# Mutating a minibinder against a SUKH-4 immunity protein

The target was the SUKH-4 immunity protein of a *Streptomyces* toxin-antitoxin system.

Target sequence: MVEESWLPYDGVALARLVPAGGEVVDALVGRGLPVDCCRVFVRDRGRELEVRELPAGRAVFLGAFEDGVNSYWLVLGSGAVWMVRGYDDGGGEQGYELVNSSVLGLQRVLAVWEEFVRSGWSDEDDGYEEYVEGVVGRARDGDPEAFGDEEAWWARHFEEVELGVLVPEGA

Starting binder sequence: RSRFFEAFSEGGPPTAYDVLRIGKRVFGVSRNEAREFLREEGEEELLEAYREALEEARAGNFRKLSEEELDLFERLFERIEERQR

A model of the two together, with the target as the first chain:
Amino acid sequence: MVEESWLPYDGVALARLVPAGGEVVDALVGRGLPVDCCRVFVRDRGRELEVRELPAGRAVFLGAFEDGVNSYWLVLGSGAVWMVRGYDDGGGEQGYELVNSSVLGLQRVLAVWEEFVRSGWSDEDDGYEEYVEGVVGRARDGDPEAFGDEEAWWARHFEEVELGVLVPEGA
Amino acid sequence: RSRFFEAFSEGGPPTAYDVLRIGKRVFGVSRNEAREFLREEGEEELLEAYREALEEARAGNFRKLSEEELDLFERLFERIEERQR
């Protein structure tokens, strides 16, 4: 399976949090999100759908970056995905950053990331650079707002892909 | 002072990653363009330096590049940009 472990979220819990339902609930209950998208997004079953008030609104936990310091939150009022940056130990302020305009945008970008990392390409192969251009284009097309600022979360990650700093596994 | 050195003087001492990013952001030089240029020009020493920079960036090495190294990359990016116009 190319998509090794995408798991749905708890539909009963989501129905209580988003009683109007809609695309957000359908996306999360249907395909869901990856258990571990090559370390950039990792599920934390003990924290899933934990509720928190963010500056952008009431939000629920979806998952975290590999080190657990940066976490992804669905803002219920807008459907946007925000990152909470920094330690949640009370020692300093946390940062907040828009990551994706929607859960569907997050799903599309994570699918592209997983495909790239597991593609089997060597960065010395003929056609690699054209492949990378396509990868970045597909990620950008998946959620254009996520790439609107060159310092945005996904923009920085895919810049490393463009530069050749991040290459597929086994490359 | 050149556009290259102005780009990192505000961001602090450059690492290999910073230099590669400056090449792309300021000079519009992609990885493919750099590698093709260096191969076509037969610049084996510069090609090796570029490859080493990629290895350092991939390793997360925070070593600050020397002025000599920075001068090499500045010249490289300027030459590639001139070819592309």

All structures and binding effects described here came from computed models of the complex and their scoring, not from measurement.

## 1. A57→F

Binder A57, in helix 4, rested against target V165. Replacing it with phenylalanine was predicted to diminish binding severely, and the starting design remained the running best. The mutant could not be placed reliably on the target, probably because the ring needed more room than a methyl group.

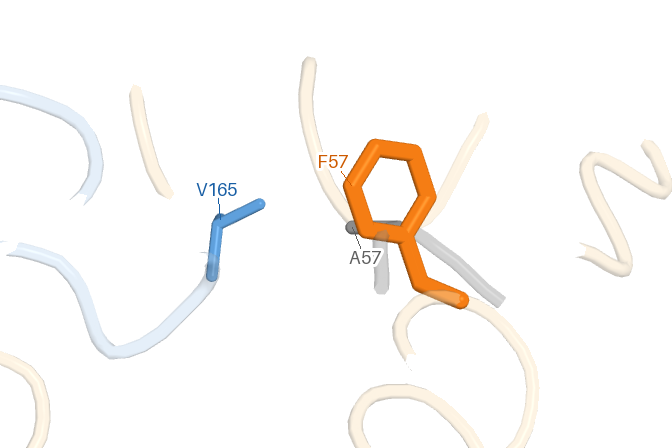
A57→F beside target V165, with the old side chain gray, the new one orange and target residues blue. Here and below, any dashes link polar atoms that lie close in one sampled model; the text follows the consensus of the predictions, so the two can differ.

## 2. T15→N, I22→V and F62→R

Binder T15 and F62 lay in loops and I22 in helix 2, none in steady contact with the target. Together, the mutations were predicted to be beneficial, and the mutant became the running best. The new residues made no steady contact either, so the gain was presumably indirect and could not be assigned to any one of them.

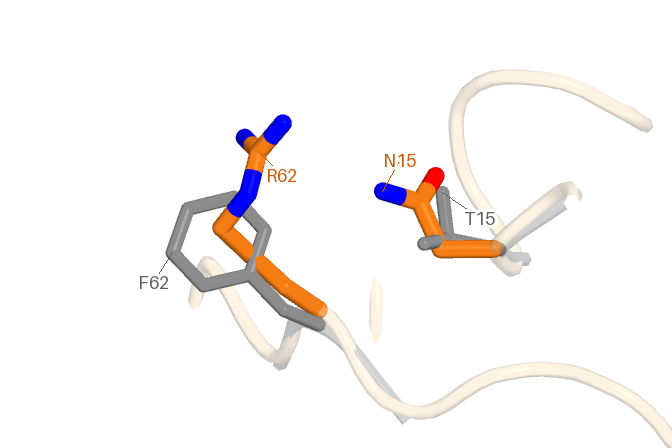
T15→N and F62→R, with no target residue near enough to be drawn.

## 3. L20→V, R25→G and R31→M

In binder helix 2, L20 grazed target L163 and V165, while R25 formed salt bridges with target E150, E151 and E159. Binder R31, in helix 3, paired with target D123 and E129. The combination was expected to hurt badly and was discarded. No dependable binding arrangement emerged. Removing positive charges that faced acidic residues was a plausible cause, and glycine may also have weakened the helix.

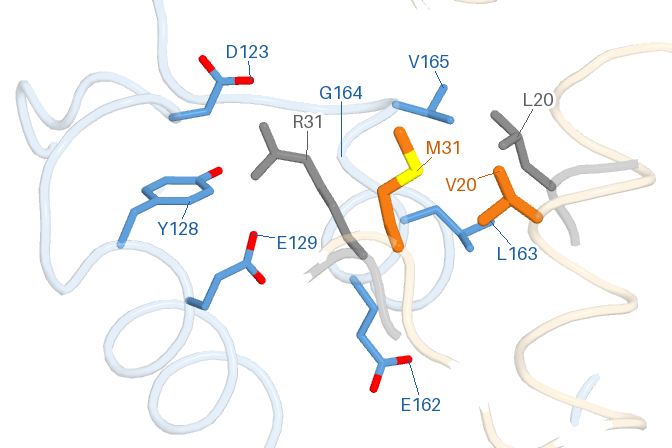
R31→M and L20→V laid onto the earlier design's pose, near target D123, E129, L163 and V165.

## 4. L54→Q

Binder L54, in helix 4, lay against target G164 and V165. The glutamine mutant was inferior by the score and was not kept. Q54 hydrogen-bonded to the backbone of target L163 but gave up leucine's packing. Even with a new salt bridge between binder R51 and target E124, polar contacts apparently did not repay the lost nonpolar one.

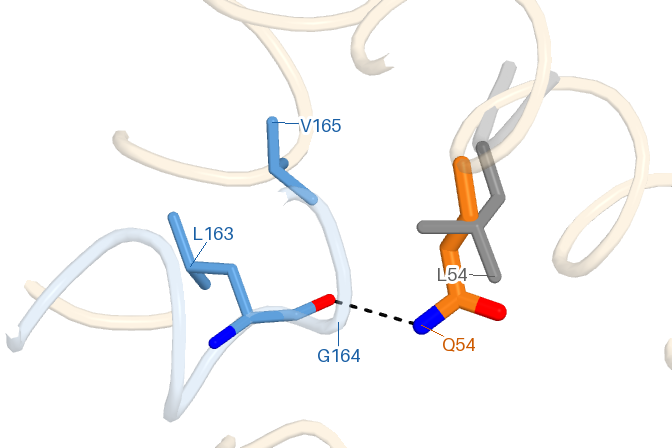
L54→Q near target L163, G164 and V165.

## 5. R31→D, R35→F and L54→K

In binder helix 3, R31 paired with target D123 and E129, and R35 with target E124. Binder L54 covered target G164 and V165. This mutant was predicted to bind more weakly, leaving the running best unchanged. D31 made only a backbone hydrogen bond to target E129, F35 found no steady partner, and K54 hydrogen-bonded to the target L163 backbone. Lost charge pairing and packing probably both contributed.

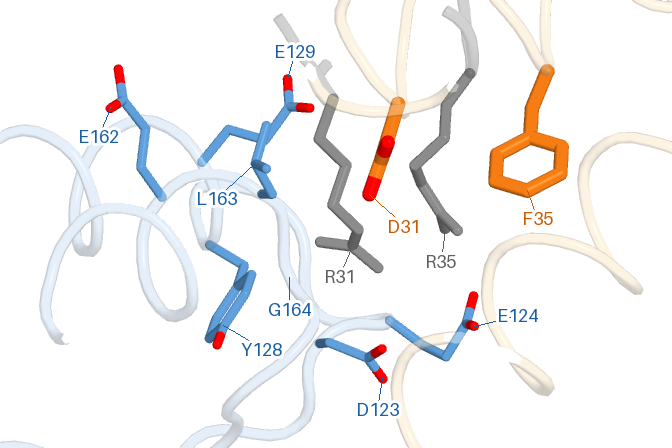
R31→D and R35→F near target D123, E124 and E129.

## 6. A57→V

Here valine replaced the binder alanine touching target V165. The mutation was predicted to be strongly deleterious and was dropped. V57 still met V165, but salt bridges from binder K24 to target E159 and binder R31 to target E129 disappeared. Together with the phenylalanine result, this suggested a gap so tight that added bulk disturbed distant contacts.

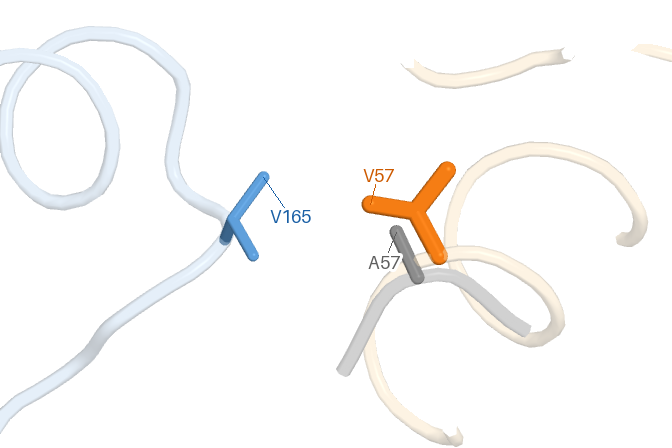
A57→V beside target V165.

## 7. R21→N

Binder R21, in helix 2, lay along target E159. Asparagine here was expected to hurt considerably, so arginine stayed. N21 only brushed target E159 and L163, and neighboring binder K24 lost its hold on E159. A long, positive side chain appeared necessary to reach this acidic helix of the target.

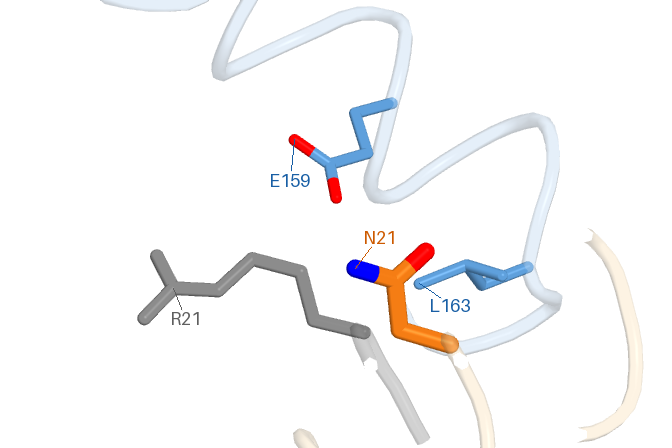
R21→N near target E159 and L163.

## 8. L20→V

Binder L20, which lightly touched target L163 and V165, was now mutated alone. The mutant was predicted to bind more weakly and was set aside. V20 grazed only L163, and binder R21 replaced K24 in pairing with target E159. Leucine's length, or its greater preference for helices, may have helped position those neighbors.

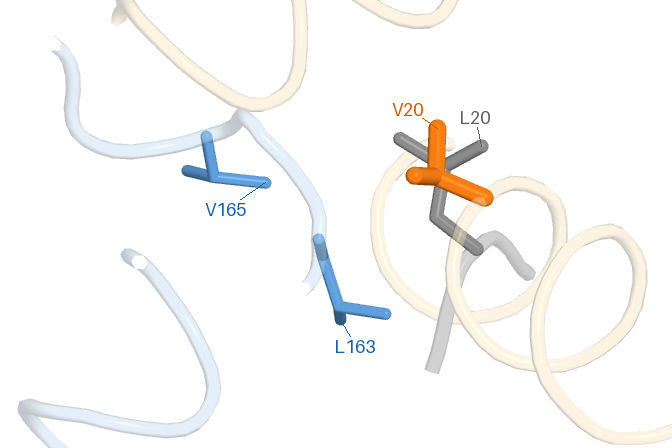
L20→V near target L163 and V165.

## 9. P13→E, V22→I and R31→K

Binder P13, in a loop, and V22 had no steady target partners, whereas R31 bridged target D123 and E129. By the score, the mutant was inferior, and none of its mutations was retained. E13 and I22 likewise lacked steady contacts. K31 held target D123 but not E129, and binder K24 lost its salt bridges. Lysine perhaps could not span both acids, although its effect was not isolated here.

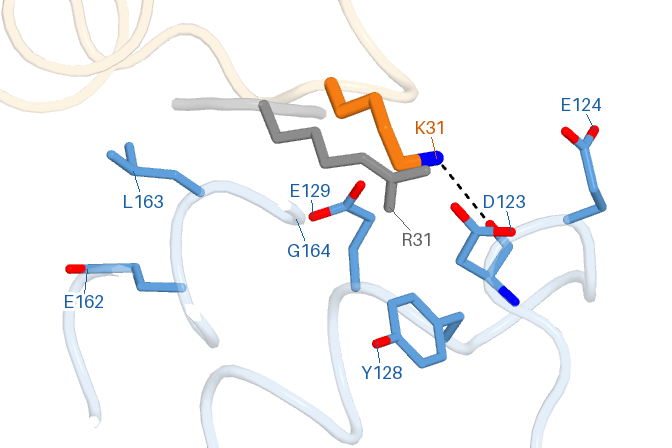
R31→K near target D123 and E129.

## 10. K24→A

Binder K24, in helix 2, packed against target E159, E162 and L163 and formed salt bridges with both glutamates. Shortening it to alanine was predicted to diminish binding sharply, so the running best stood. A24 merely skimmed L163. Binder R21 picked up salt bridges to target E151 and E159, but these seemingly could not replace lysine's combination of charge and packing.

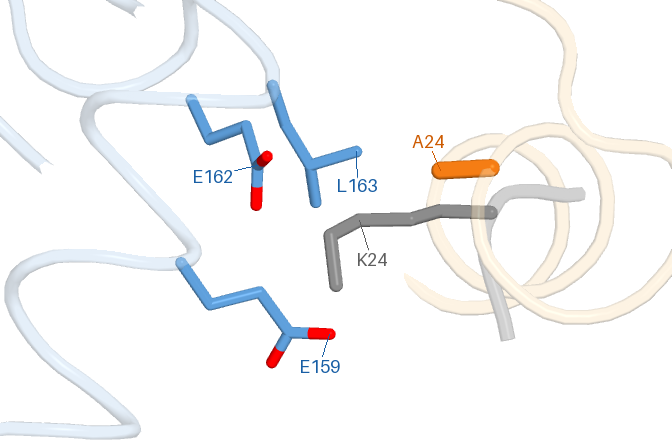
K24→A near target E159, E162 and L163.

## 11. R58→M

Binder R58, in helix 4, paired with target D123, hydrogen-bonded to the backbone of target G164 and leaned on target V165. The methionine mutant was far inferior by the score and was rejected. M58 preserved only the V165 contact, and binder K24 lost its salt bridges. Arginine's charged, hydrogen-bonding tip therefore seemed to matter as well as its hydrocarbon stem.

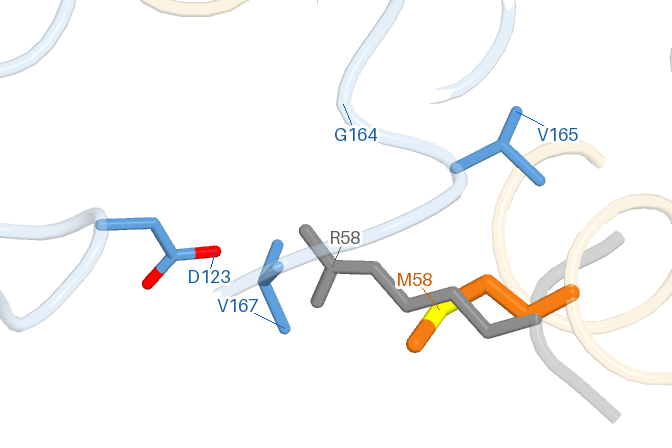
R58→M near target D123, G164 and V165.

## 12. R25→Q, N32→T and R58→M

Binder R25 engaged target E150, E151 and E159, binder N32 in helix 3 touched target E129, and binder R58 held target D123, G164 and V165. The set was predicted to be highly deleterious and was not adopted. The modelled complex was too uncertain to interpret. Since R58→M alone had fared poorly, little could be concluded about the other mutations.

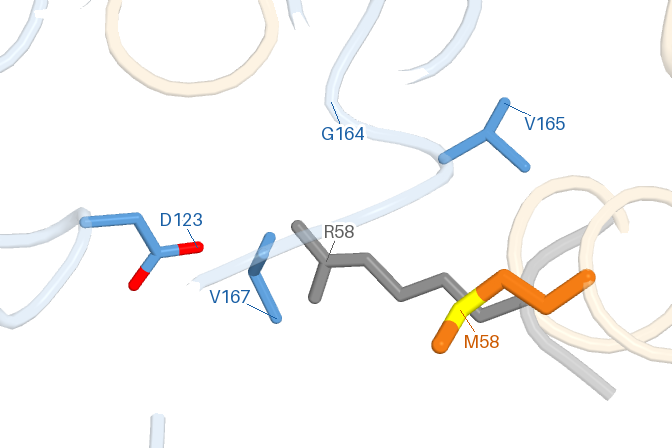
R58→M near target D123, G164, V165 and V167.

## 13. L20→I, R31→M and A57→D

Binder L20 skirted target L163 and V165, R31 paired with target D123 and E129, and A57 abutted target V165. Much weaker binding was predicted, and the running best was kept. The mutant had no trustworthy placement. Aspartate probably suited neither the cramped space beside V165 nor the acidic surroundings, while methionine could not form arginine's salt bridges.

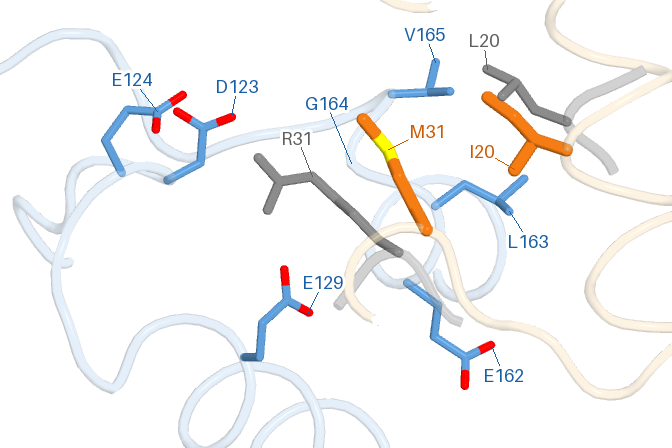
R31→M and L20→I laid onto the earlier design's pose, near target D123, E129, L163 and V165.

## 14. K24→S

Serine replaced the binder lysine that contacted target E159, E162 and L163. This mutation was expected to hurt greatly and was abandoned. Like alanine, S24 just brushed L163, while binder R21 paired with target E151 and E159. A small polar group apparently offered no substitute for reach and positive charge.

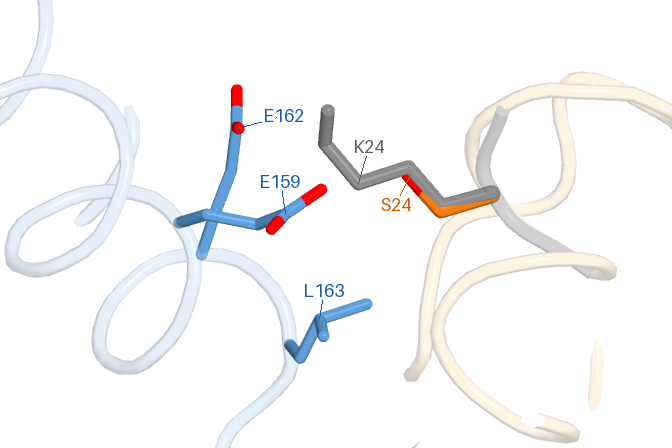
K24→S near target E159, E162 and L163.

## 15. Y17→W, R31→I and L54→I

Binder Y17, in helix 2, packed against target E160, L163 and V165. Binder R31 bridged target D123 and E129, and L54 contacted target G164 and V165. The mutant was predicted to bind far more weakly and was not carried forward. W17 lost target E160, I31 touched only target G164, and I54 had no steady contact. Any of these losses could have contributed.

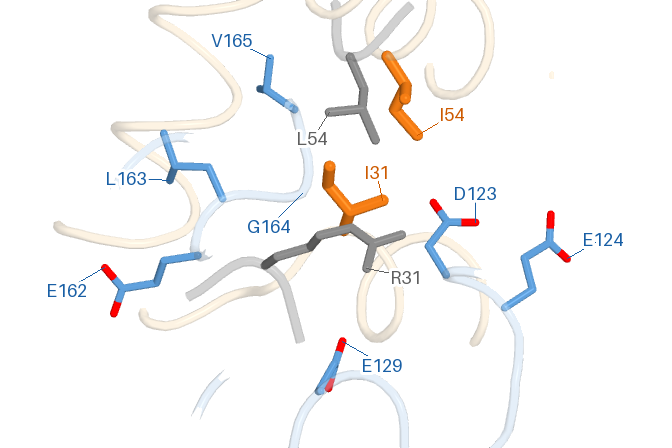
R31→I and L54→I near target D123, E129, G164 and V165.

## 16. Y17→I

Binder Y17, against target E160, L163 and V165, was next changed by itself. Isoleucine was predicted to boost binding, making this mutant the running best. I17 kept E160 and V165 but released L163. Binder R21 gained a salt bridge to target E159, and this time K24 kept its own. The smaller side chain may have let helix 2 settle where both could reach the glutamate.

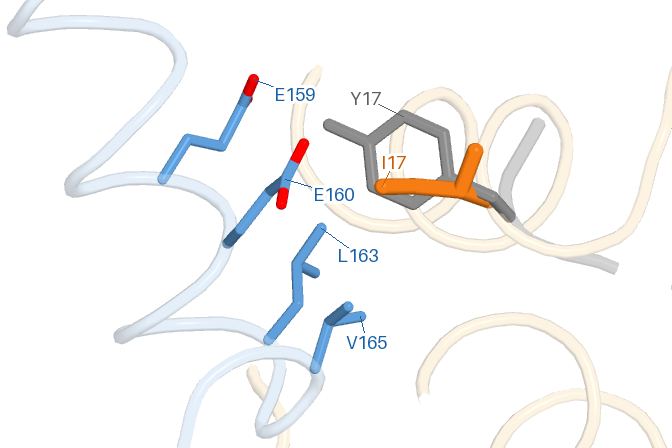
Y17→I near target E159, E160, L163 and V165.

## 17. I17→F, N32→H and L54→S

Binder I17 touched target E160 and V165, N32 touched target E129, and L54 touched target V165. These mutations were expected to hurt substantially and were discarded. The binder shifted: F17 added target L163, H32 lay against target E124, and S54 had no steady partner. Binder K24 also lost target E159. The restored ring or the missing leucine might have caused the shift, but neither change was isolated.

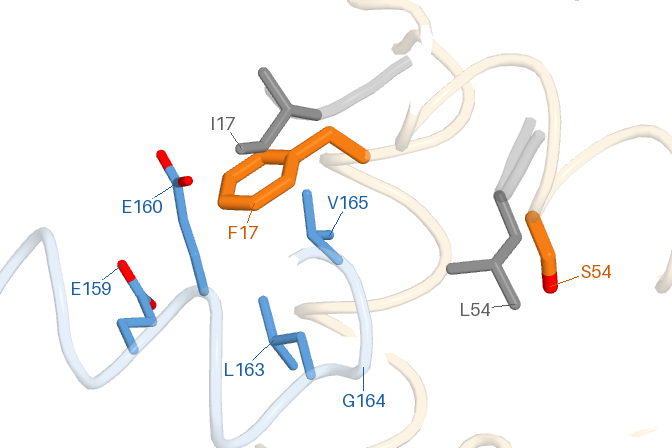
I17→F and L54→S near target E160, L163, G164 and V165.

## 18. R31→K

In the running best, binder R31 bridged target D123 and E129, hydrogen-bonded to the D123 backbone and packed against target L163. Lysine, now introduced alone, was predicted to be deleterious, and arginine was retained. K31 contacted only target G164. As neither lysine mutant spanned both acids, arginine's longer reach and broad guanidinium group probably mattered beyond charge alone.

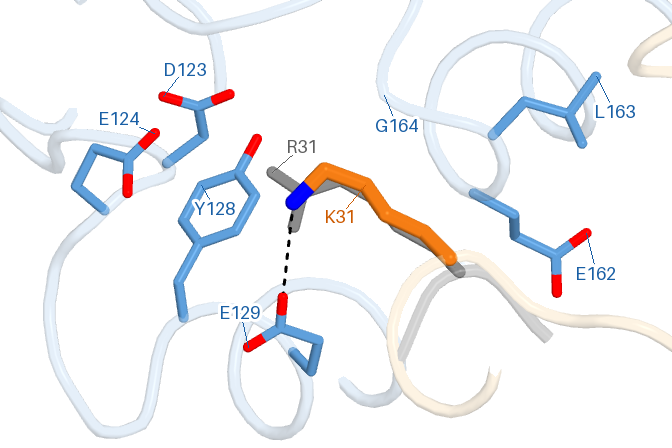
R31→K near target D123, E129, L163 and G164.

## The final design

The overall best was mutant 16, carrying T15→N, Y17→I, I22→V and F62→R. It was far superior to the starting design by the score, and its interface was predicted with confidence.

Final binder sequence: RSRFFEAFSEGGPPNAIDVLRVGKRVFGVSRNEAREFLREEGEEELLEAYREALEEARAGNRRKLSEEELDLFERLFERIEERQR

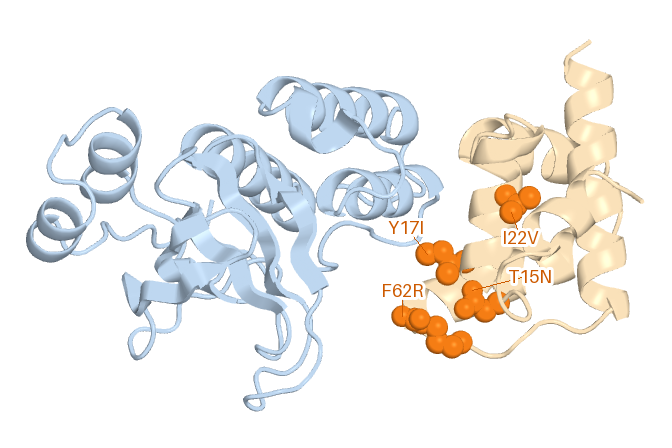
The final complex, with the target pale blue, the binder pale orange and side chains that differ from the start as orange spheres.

## What the predictions favored for this target

The predictions favored long, positive binder side chains facing the target's acidic surface: R21 at E159, K24 at E159 and E162, R31 between D123 and E129, and R58 at D123 and the G164 backbone. Binder R25 and R35 also formed salt bridges, and N32 touched target E129, but these residues were never mutated alone, so their importance was less certain.

Around target V165, the predictions favored closely fitted nonpolar binder residues: isoleucine at 17, leucine at 54 and alanine at 57, with leucine at 20 nearby. They disfavored enlarging position 57, making 54 polar, shortening 20, removing the charge at 21, 24 or 58, and substituting even lysine at 31. New salt bridges elsewhere did not offset such changes, and many mutants with weaker predicted binding had lost the pairing of binder K24 with target E159.